# Side-chain recognition between a nanobody and the toxin RelE

The starting design is a nanobody set against the addiction module toxin RelE from Alphaproteobacteria.

Target: MAYKIIMSTPLHAVAETPQYLKDCAAAGLTEDERKAIVDSVAGDPRQGVEIRGSGGVRKIRVAGRGKGKSGGYRVMLAYITPHAPVYLLALLSKGDRANFTAAEITGFKALTTAIGQYWRKGQE

Starting nanobody: QVQLVESGGALVQPGGSLRLSCAASGFTGPLRYMRWYRQAPGKEREWVAGMWGSGGGTSYEDSVKGRFTISRDDARNTVYLQMNSLKPEDTAVYYCNVADGGNYWGQGTQVTVSS

Computed backbone of the complex, before any changes:
């Protein structure tokens, strides 16, 4: 008798930043919805599309809230090193904007550099 | 044991319709976050649609908006993807994904749109 085998992946630690939590509250996400995003990211930390120049920030789509929000939200995440948690950096509605300014990208790069440095020191 | 089983993939002509199903078992309650992805040969897997279990909403990749609808049947823990006005570029293996206590995938179902 042959059975379909479901491949499981290791779960990664996920850190919800203060800015991300503020964004979630403003968007009206419930605790269950936040947990589901954490579960998705913990199981697939390299999902999404990398933002060029950001030092490893990726954006993923999640379902929006309310009727007519067909584009949903974008969650910004950073998975910089296997020894660090995946950081959830921000949640933006698609309607806010499609692209980031050069200053925002520079800020992402500074943040991802700081994350990498912090966790590299912890390895030592 | 959590299991997701997709079905409904078929060969269909351009302009046709198809309904995919994803039967979920092993969950202790209603599914929290359900998604459909697809992967065409030689391409990376791409997100197609997502739905909150709380009834909060749905969202779609731009190229499928207005043609595809994600829905569910809570009594059967089954997720659906209704695909209308199918195009050759919709040809792919379609995967069901559920994020609920973990991140779970089905094995996929092949959809081929060709004359």
């Amino acid at each position: 008798m042959a059975y379909k085998i479901i491949m499981s992946t290791p779960l990664h630690a996920v850190a919800e930043t203060p800015q991300y939590l503020k964004d979630c509250a403003a968007a009206g996400l419930t605790e269950d919805e936040r947990k589901a995003i954490v579960d998705s990211v913990a199981g697939d930390p390299r999902q999404g599309v990398e933002i060029r120049g950001s030092g490893g920030v990726r954006k993923i789509r999640v379902a929006g809230r309310g009727k007519g929000k067909s584009g949903g939200y974008r969650v910004m995440l950073a998975y910089i090193t296997p020894h660090a948690p995946v950081y959830l950096l921000a949640l933006l509605s698609k309607g806010d904007r499609a692209n980031f300014t050069a200053a925002e990208i520079t800020g992402f790069k500074a943040l991802t550099t700081a994350i990498g440095q912090y966790w590299r020191k912890g390895q030592e | 044991q959590v299991q997701l089983v997709e079905s409904g993939g078929a060969l269909v002509q351009p302009g046709g319709s198809l309904r995919l199903s994803c039967a979920a078992s092993g969950f202790t309650g209603p599914l929290r976050y359900m998604r459909w992805y697809r992967q065409a040969p030689g391409k990376e897997r791409e997100w197609v649609a997502g739905m909150w279990g709380s009834g909060g909403g749905t969202s779609y990749e731009d190229s499928v908006k207005g043609r595809f609808t994600i829905s569910r049947d809570d009594a059967r823990n089954t997720v659906y993807l209704q695909m209308n006005s199918l195009k050759p570029e919709d040809t792919a293996v379609y995967y069901c994904n559920v994020a609920d206590g973990g991140n779970y995938w089905g094995q996929g179902t092949q959809v081929t749109v060709s004359s």

Numbering is sequential along each chain and follows no antibody scheme. The structures and binding effects described here, however plausible, are computed predictions rather than measurements.

The binder spans a target helix and a neighboring strand and loop. Along the helix, its CDR3 meets Asp39, Ser40 and Gly43, while its Arg32 forms a salt bridge with Asp32. The binder's Tyr33 and Trp52 cover target Val62 and Ala63. From the framework, Trp47 rests on target Arg61, and Asp62 pairs with target Lys94.

Each mutant carries one replacement and is compared with the incumbent, the best design up to that point.

## 1. N103H

Asn103, in the binder's CDR3, lies against Ser40 and Gly43 of the target helix. The predicted effect of N103H on binding is strongly detrimental. No reliable binding arrangement emerges, perhaps because an imidazole ring fits poorly where a compact amide approaches the helix.

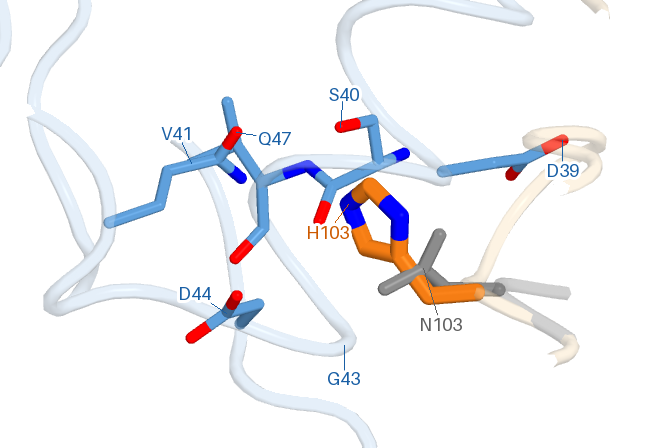
N103H overlaid on the incumbent's pose near target Ser40 and Gly43, with the old side chain gray, the new one orange and target residues blue. Throughout, dashed lines are the polar contacts of just the one model drawn; the discussion ignores those that don't recur across predictions.

## 2. S54R

The binder's Ser54, in CDR2, hydrogen-bonds to target Glu33. Taken on its own, S54R appears in the prediction to disfavor binding. The mutant's placement is uncertain. Arginine complements glutamate in charge, but it is probably too long to reproduce the close hydroxyl contact.

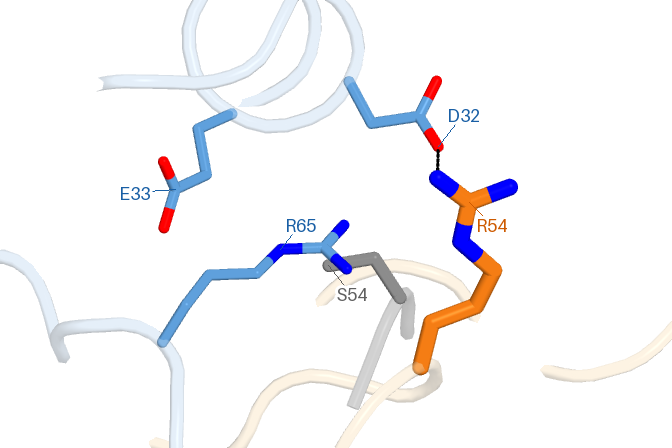
S54R with target Asp32, Glu33 and Arg65.

## 3. W52M

Trp52, also in CDR2, covers target Glu33, Ile37, Val62 and Ala63 and hydrogen-bonds to the Ala63 backbone. W52M is expected to lower affinity for the target. The complex is left poorly defined. Methionine remains hydrophobic but lacks the indole's broad face and NH donor, and either loss could matter.

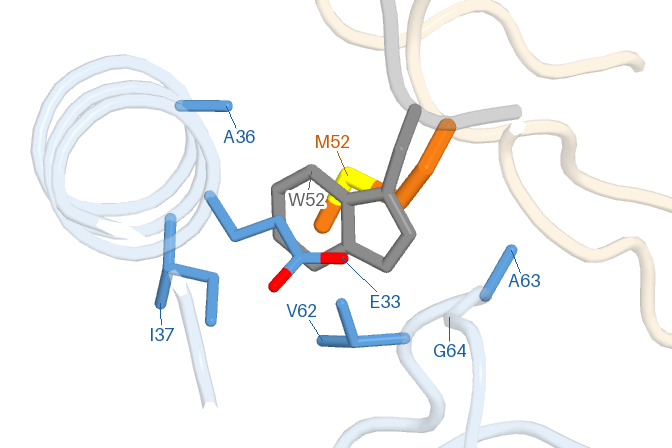
W52M among target Glu33, Ile37, Val62 and Ala63.

## 4. S59Y

Ser59 of CDR2 grazes the target at Val62 to Gly64 and Ser70 to Gly72. With S59Y, predicted binding comes out much weaker than for the incumbent. No dependable pose is found. This glycine-rich loop presumably comes too close to admit an aromatic ring.

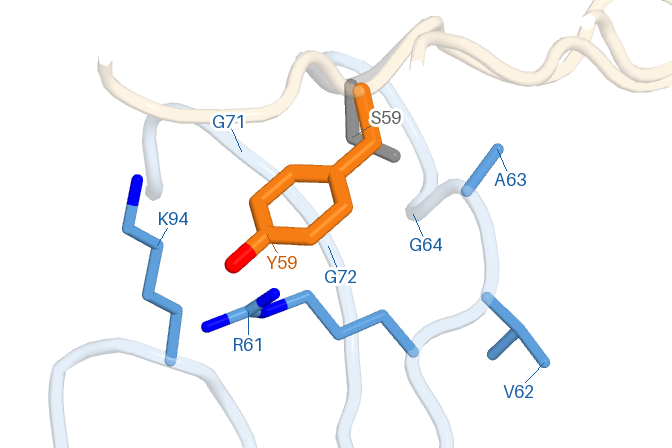
S59Y beside target Ala63, Gly64, Gly71 and Gly72.

## 5. G101Y

In CDR3, Gly101 hydrogen-bonds through its backbone to target Asp39. The G101Y mutant is classed as strongly affinity-reducing in the prediction. Its docking is unresolved. Tyrosine may crowd the helix or disfavor a backbone conformation that glycine adopts easily.

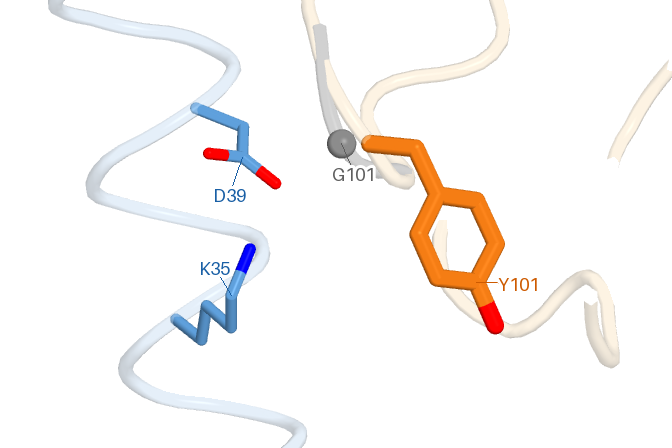
G101Y superimposed on the incumbent's pose, with target Lys35 and Asp39.

## 6. Y33G

The binder's Tyr33, in CDR1, rests on target Val62 and Ala63 and hydrogen-bonds to the Ala63 backbone. Y33G leaves the nanobody a far weaker predicted binder. It finds no well-defined position on the target. Removing the entire side chain probably opens a gap over a nonpolar patch.

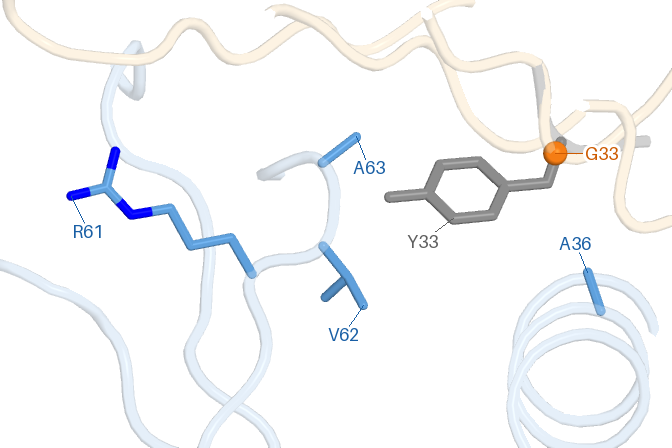
Y33G laid onto the incumbent's pose near target Ala36, Val62 and Ala63.

## 7. G56L

Gly56 of CDR2 makes only glancing contact with target Gly66. The computed effect of G56L is sharply detrimental. The mutant's orientation cannot be established, and so light a contact explains little. The binder's loop may need glycine to turn here.

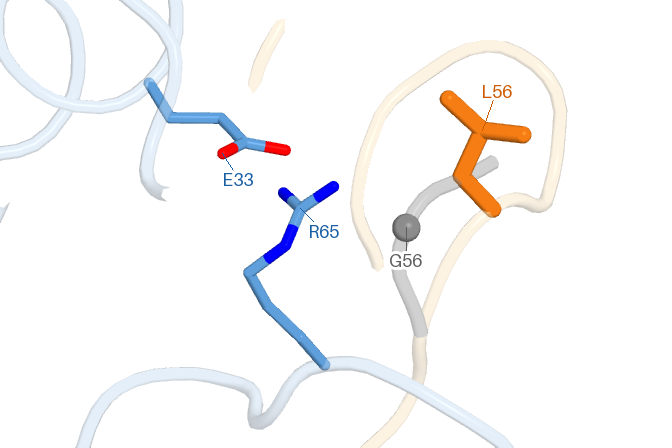
G56L overlaid on the incumbent's pose, with target Glu33 and Arg65.

## 8. S54A

S54A removes the binder hydroxyl that bonds to target Glu33. By itself, this replacement is predicted to disfavor binding. No trustworthy complex results. Since both a smaller and a larger residue fare worse than serine, the short hydrogen bond itself seems to be what counts.

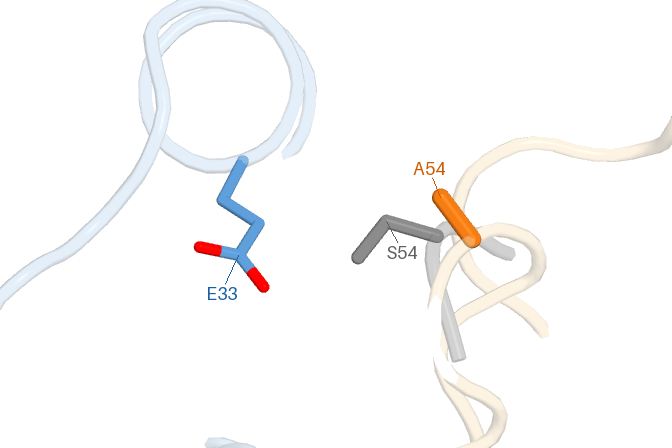
S54A opposite target Glu33.

## 9. G102S

Gly102, in CDR3, just brushes target Asp39. G102S is expected to lower affinity. The binding geometry remains unsettled, and the original contact offers no clear explanation. Even a small side chain may restrict this stretch of the loop.

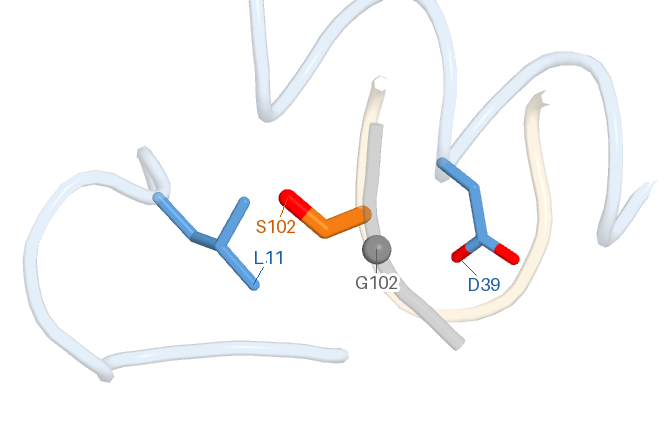
G102S near target Leu11 and Asp39.

## 10. T58I

Thr58 of CDR2 lightly contacts target Ala63, Gly64, Lys69 and Ser70. With T58I, modelled binding comes out stronger than for the incumbent, and the replacement is carried forward.

Isoleucine itself only skims Gly64 and Lys69. Elsewhere, the binder's Ser59 and Asn103 gain hydrogen bonds to the backbones of target Gly64 and Ser40, respectively. Binder Lys65 moves clear of the like-charged target Lys94, although Trp52 loses its packing against Val62. The benefit therefore looks indirect, arising from a small shift in how the binder sits.

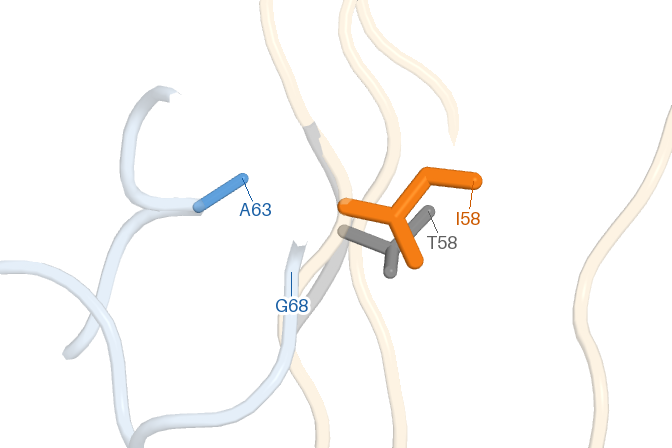
T58I with target Ala63 and Gly68.

## 11. N103G

The binder's Asn103 now bonds to the backbone of target Ser40 while lying against Ser40 and Gly43. N103G is classed as strongly affinity-reducing by prediction. No convincing pose remains. Together with the histidine mutant, this suggests that the site favors both the size and the polar groups of asparagine.

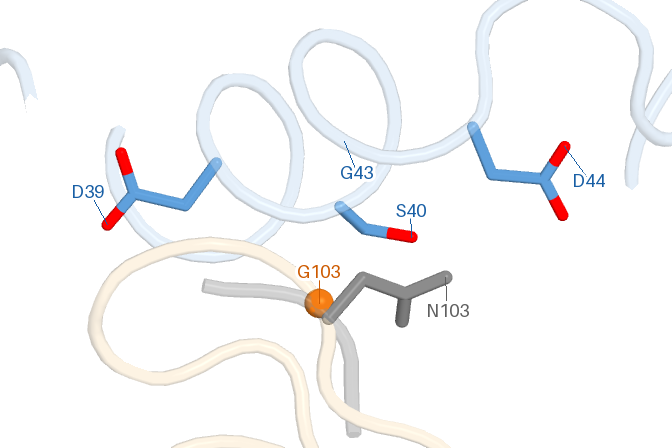
N103G beside target Asp39, Ser40 and Gly43.

## 12. A99V

Ala99, in CDR3, presses its methyl group against target Ser40. A99V leaves the nanobody a much weaker predicted binder. Where it would sit is unclear. A side chain branched at the beta carbon is probably too wide for such a close approach to the helix.

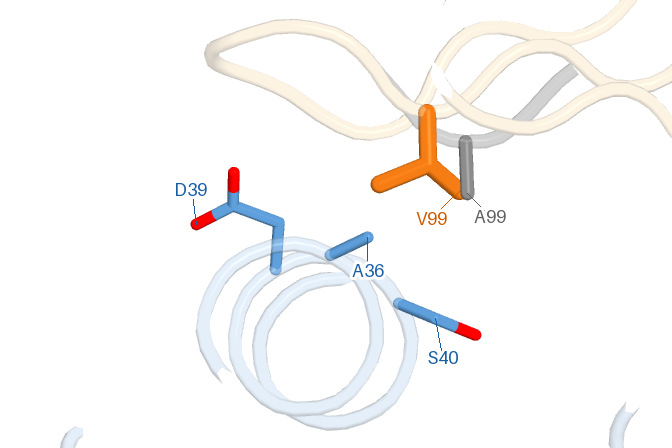
A99V facing target Ala36, Asp39 and Ser40.

## 13. R35N

In the incumbent, Arg35 of CDR1 hydrogen-bonds to target Ser40. The predicted effect of R35N is favorable, and this mutant, which retains T58I, becomes the incumbent.

Asn35 makes no persistent contact with the target, and the binder's Asn103 loses its packing against Gly43. The contacts thus do not explain the gain. Possibly, confining a long, charged side chain at the interface costs more than its hydrogen bond returns.

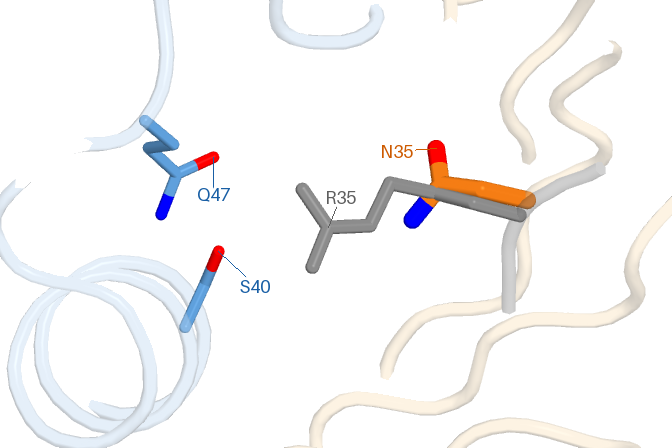
R35N with target Ser40 and Gln47.

## 14. Y33M

The binder's Tyr33 now lies against target Ala36 and Ala63, still bonding to the Ala63 backbone. Taken on its own, Y33M is predicted to favor binding, and it joins T58I and R35N in the incumbent.

Met33 gives up the hydrogen bond but nestles against target Ala36, Ile37 and Val62, while binder Ser59 gains a bond to the Ser70 backbone. A flexible nonpolar chain seems well suited to the space between helix and strand. Read alongside Y33G, this suggests that the position needs hydrophobic bulk but can do without a ring or hydroxyl.

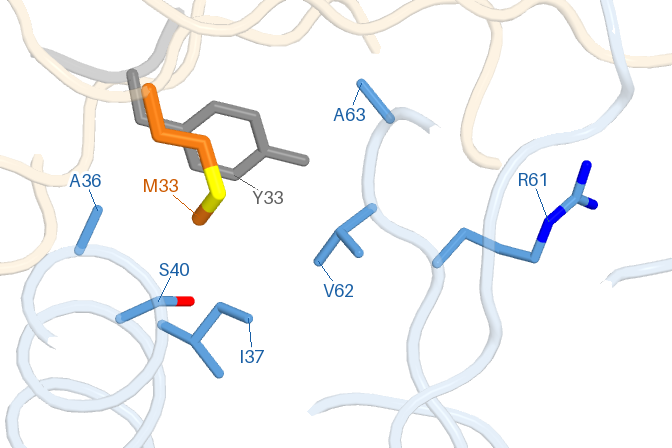
Y33M among target Ala36, Ile37, Val62 and Ala63.

## 15. S59Q

The binder's Ser59 now sits against target Ala63 and Gly71 and hydrogen-bonds to the backbones of Gly64, Ser70 and Gly72. S59Q is expected to lower affinity substantially. The mutant has no reliably placed interface. Glutamine can also form hydrogen bonds, so, as with tyrosine, size is the likely obstacle.

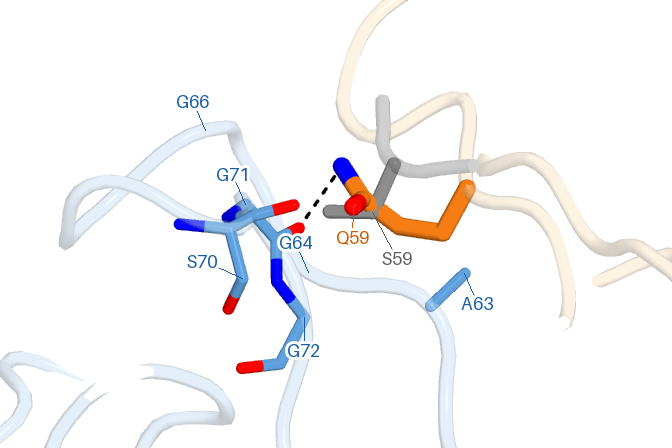
S59Q beside target Gly64, Ser70, Gly71 and Gly72.

## 16. A99T

Ala99 of the binder still abuts target Ser40. With A99T, computed binding comes out weaker than for the incumbent.

Threonine reaches target Ala36 and Asp39 as well as Ser40. However, binder Gly101 loses its backbone bond to Asp39, and Ser59 loses both its bond to Ser70 and its packing against Gly71. Like valine, threonine is beta-branched, and its extra width may push the binder out of register, costing more than the local contacts add.

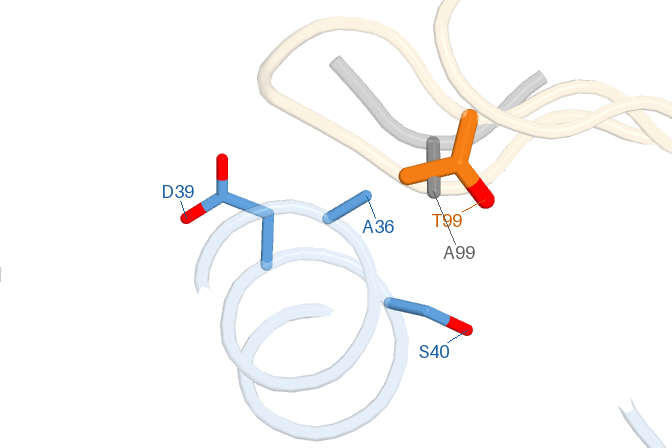
A99T facing target Ala36, Asp39 and Ser40.

## 17. G50R

Gly50 of CDR2 is in faint contact with target Ala63. The G50R mutant falls in the strongly affinity-reducing class, as predicted. No clear binding mode is obtained. There is probably little room for arginine, and the nearby target Arg61 may repel it.

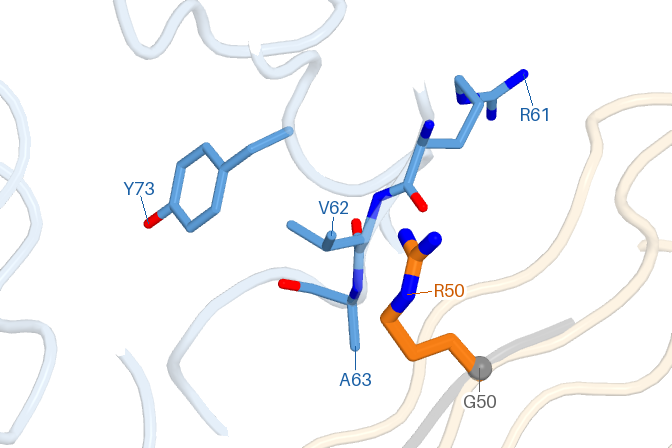
G50R superimposed on the incumbent's pose near target Arg61, Val62 and Ala63.

## The resulting design

The best design is Y33M+R35N+T58I. Its modelled interface is well defined, and its predicted binding is much stronger than that of the starting nanobody.

Final sequence: QVQLVESGGALVQPGGSLRLSCAASGFTGPLRMMNWYRQAPGKEREWVAGMWGSGGGISYEDSVKGRFTISRDDARNTVYLQMNSLKPEDTAVYYCNVADGGNYWGQGTQVTVSS

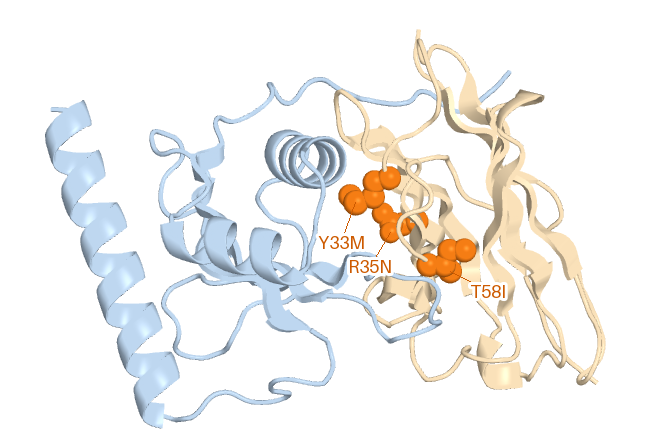
The whole final complex, with the target pale blue, the binder pale orange and the side chains that differ from the start as orange spheres.

## What this target wants from a binder

The predictions favor hydrophobic cover for the target's Ala36, Ile37, Val62 and Ala63. Binder Met33 and Trp52 supply it, with the tryptophan also bonding to the target backbone.

Around that patch, they favor small polar residues. Binder Ser54 meets target Glu33, Ser59 bonds to the backbone of the glycine-rich loop, and Asn103 fits against Ser40 and Gly43. Ala99 and Gly101 let CDR3 lie close to the helix. At positions that touch the target little, asparagine is preferred to arginine at 35 and isoleucine to threonine at 58.

The final model also has binder Trp47 on target Arg61, and salt bridges from binder Arg32 to Asp39 and binder Asp62 to Lys94, though no mutant tests these.

The changes to avoid, by prediction, are added bulk at binder positions 50, 56, 59, 99, 101 and 102, removal of the side chain at 33, and the tested departures from Trp52, Ser54 and Asn103. On this surface, a residue that makes little contact often seems to have little room to grow.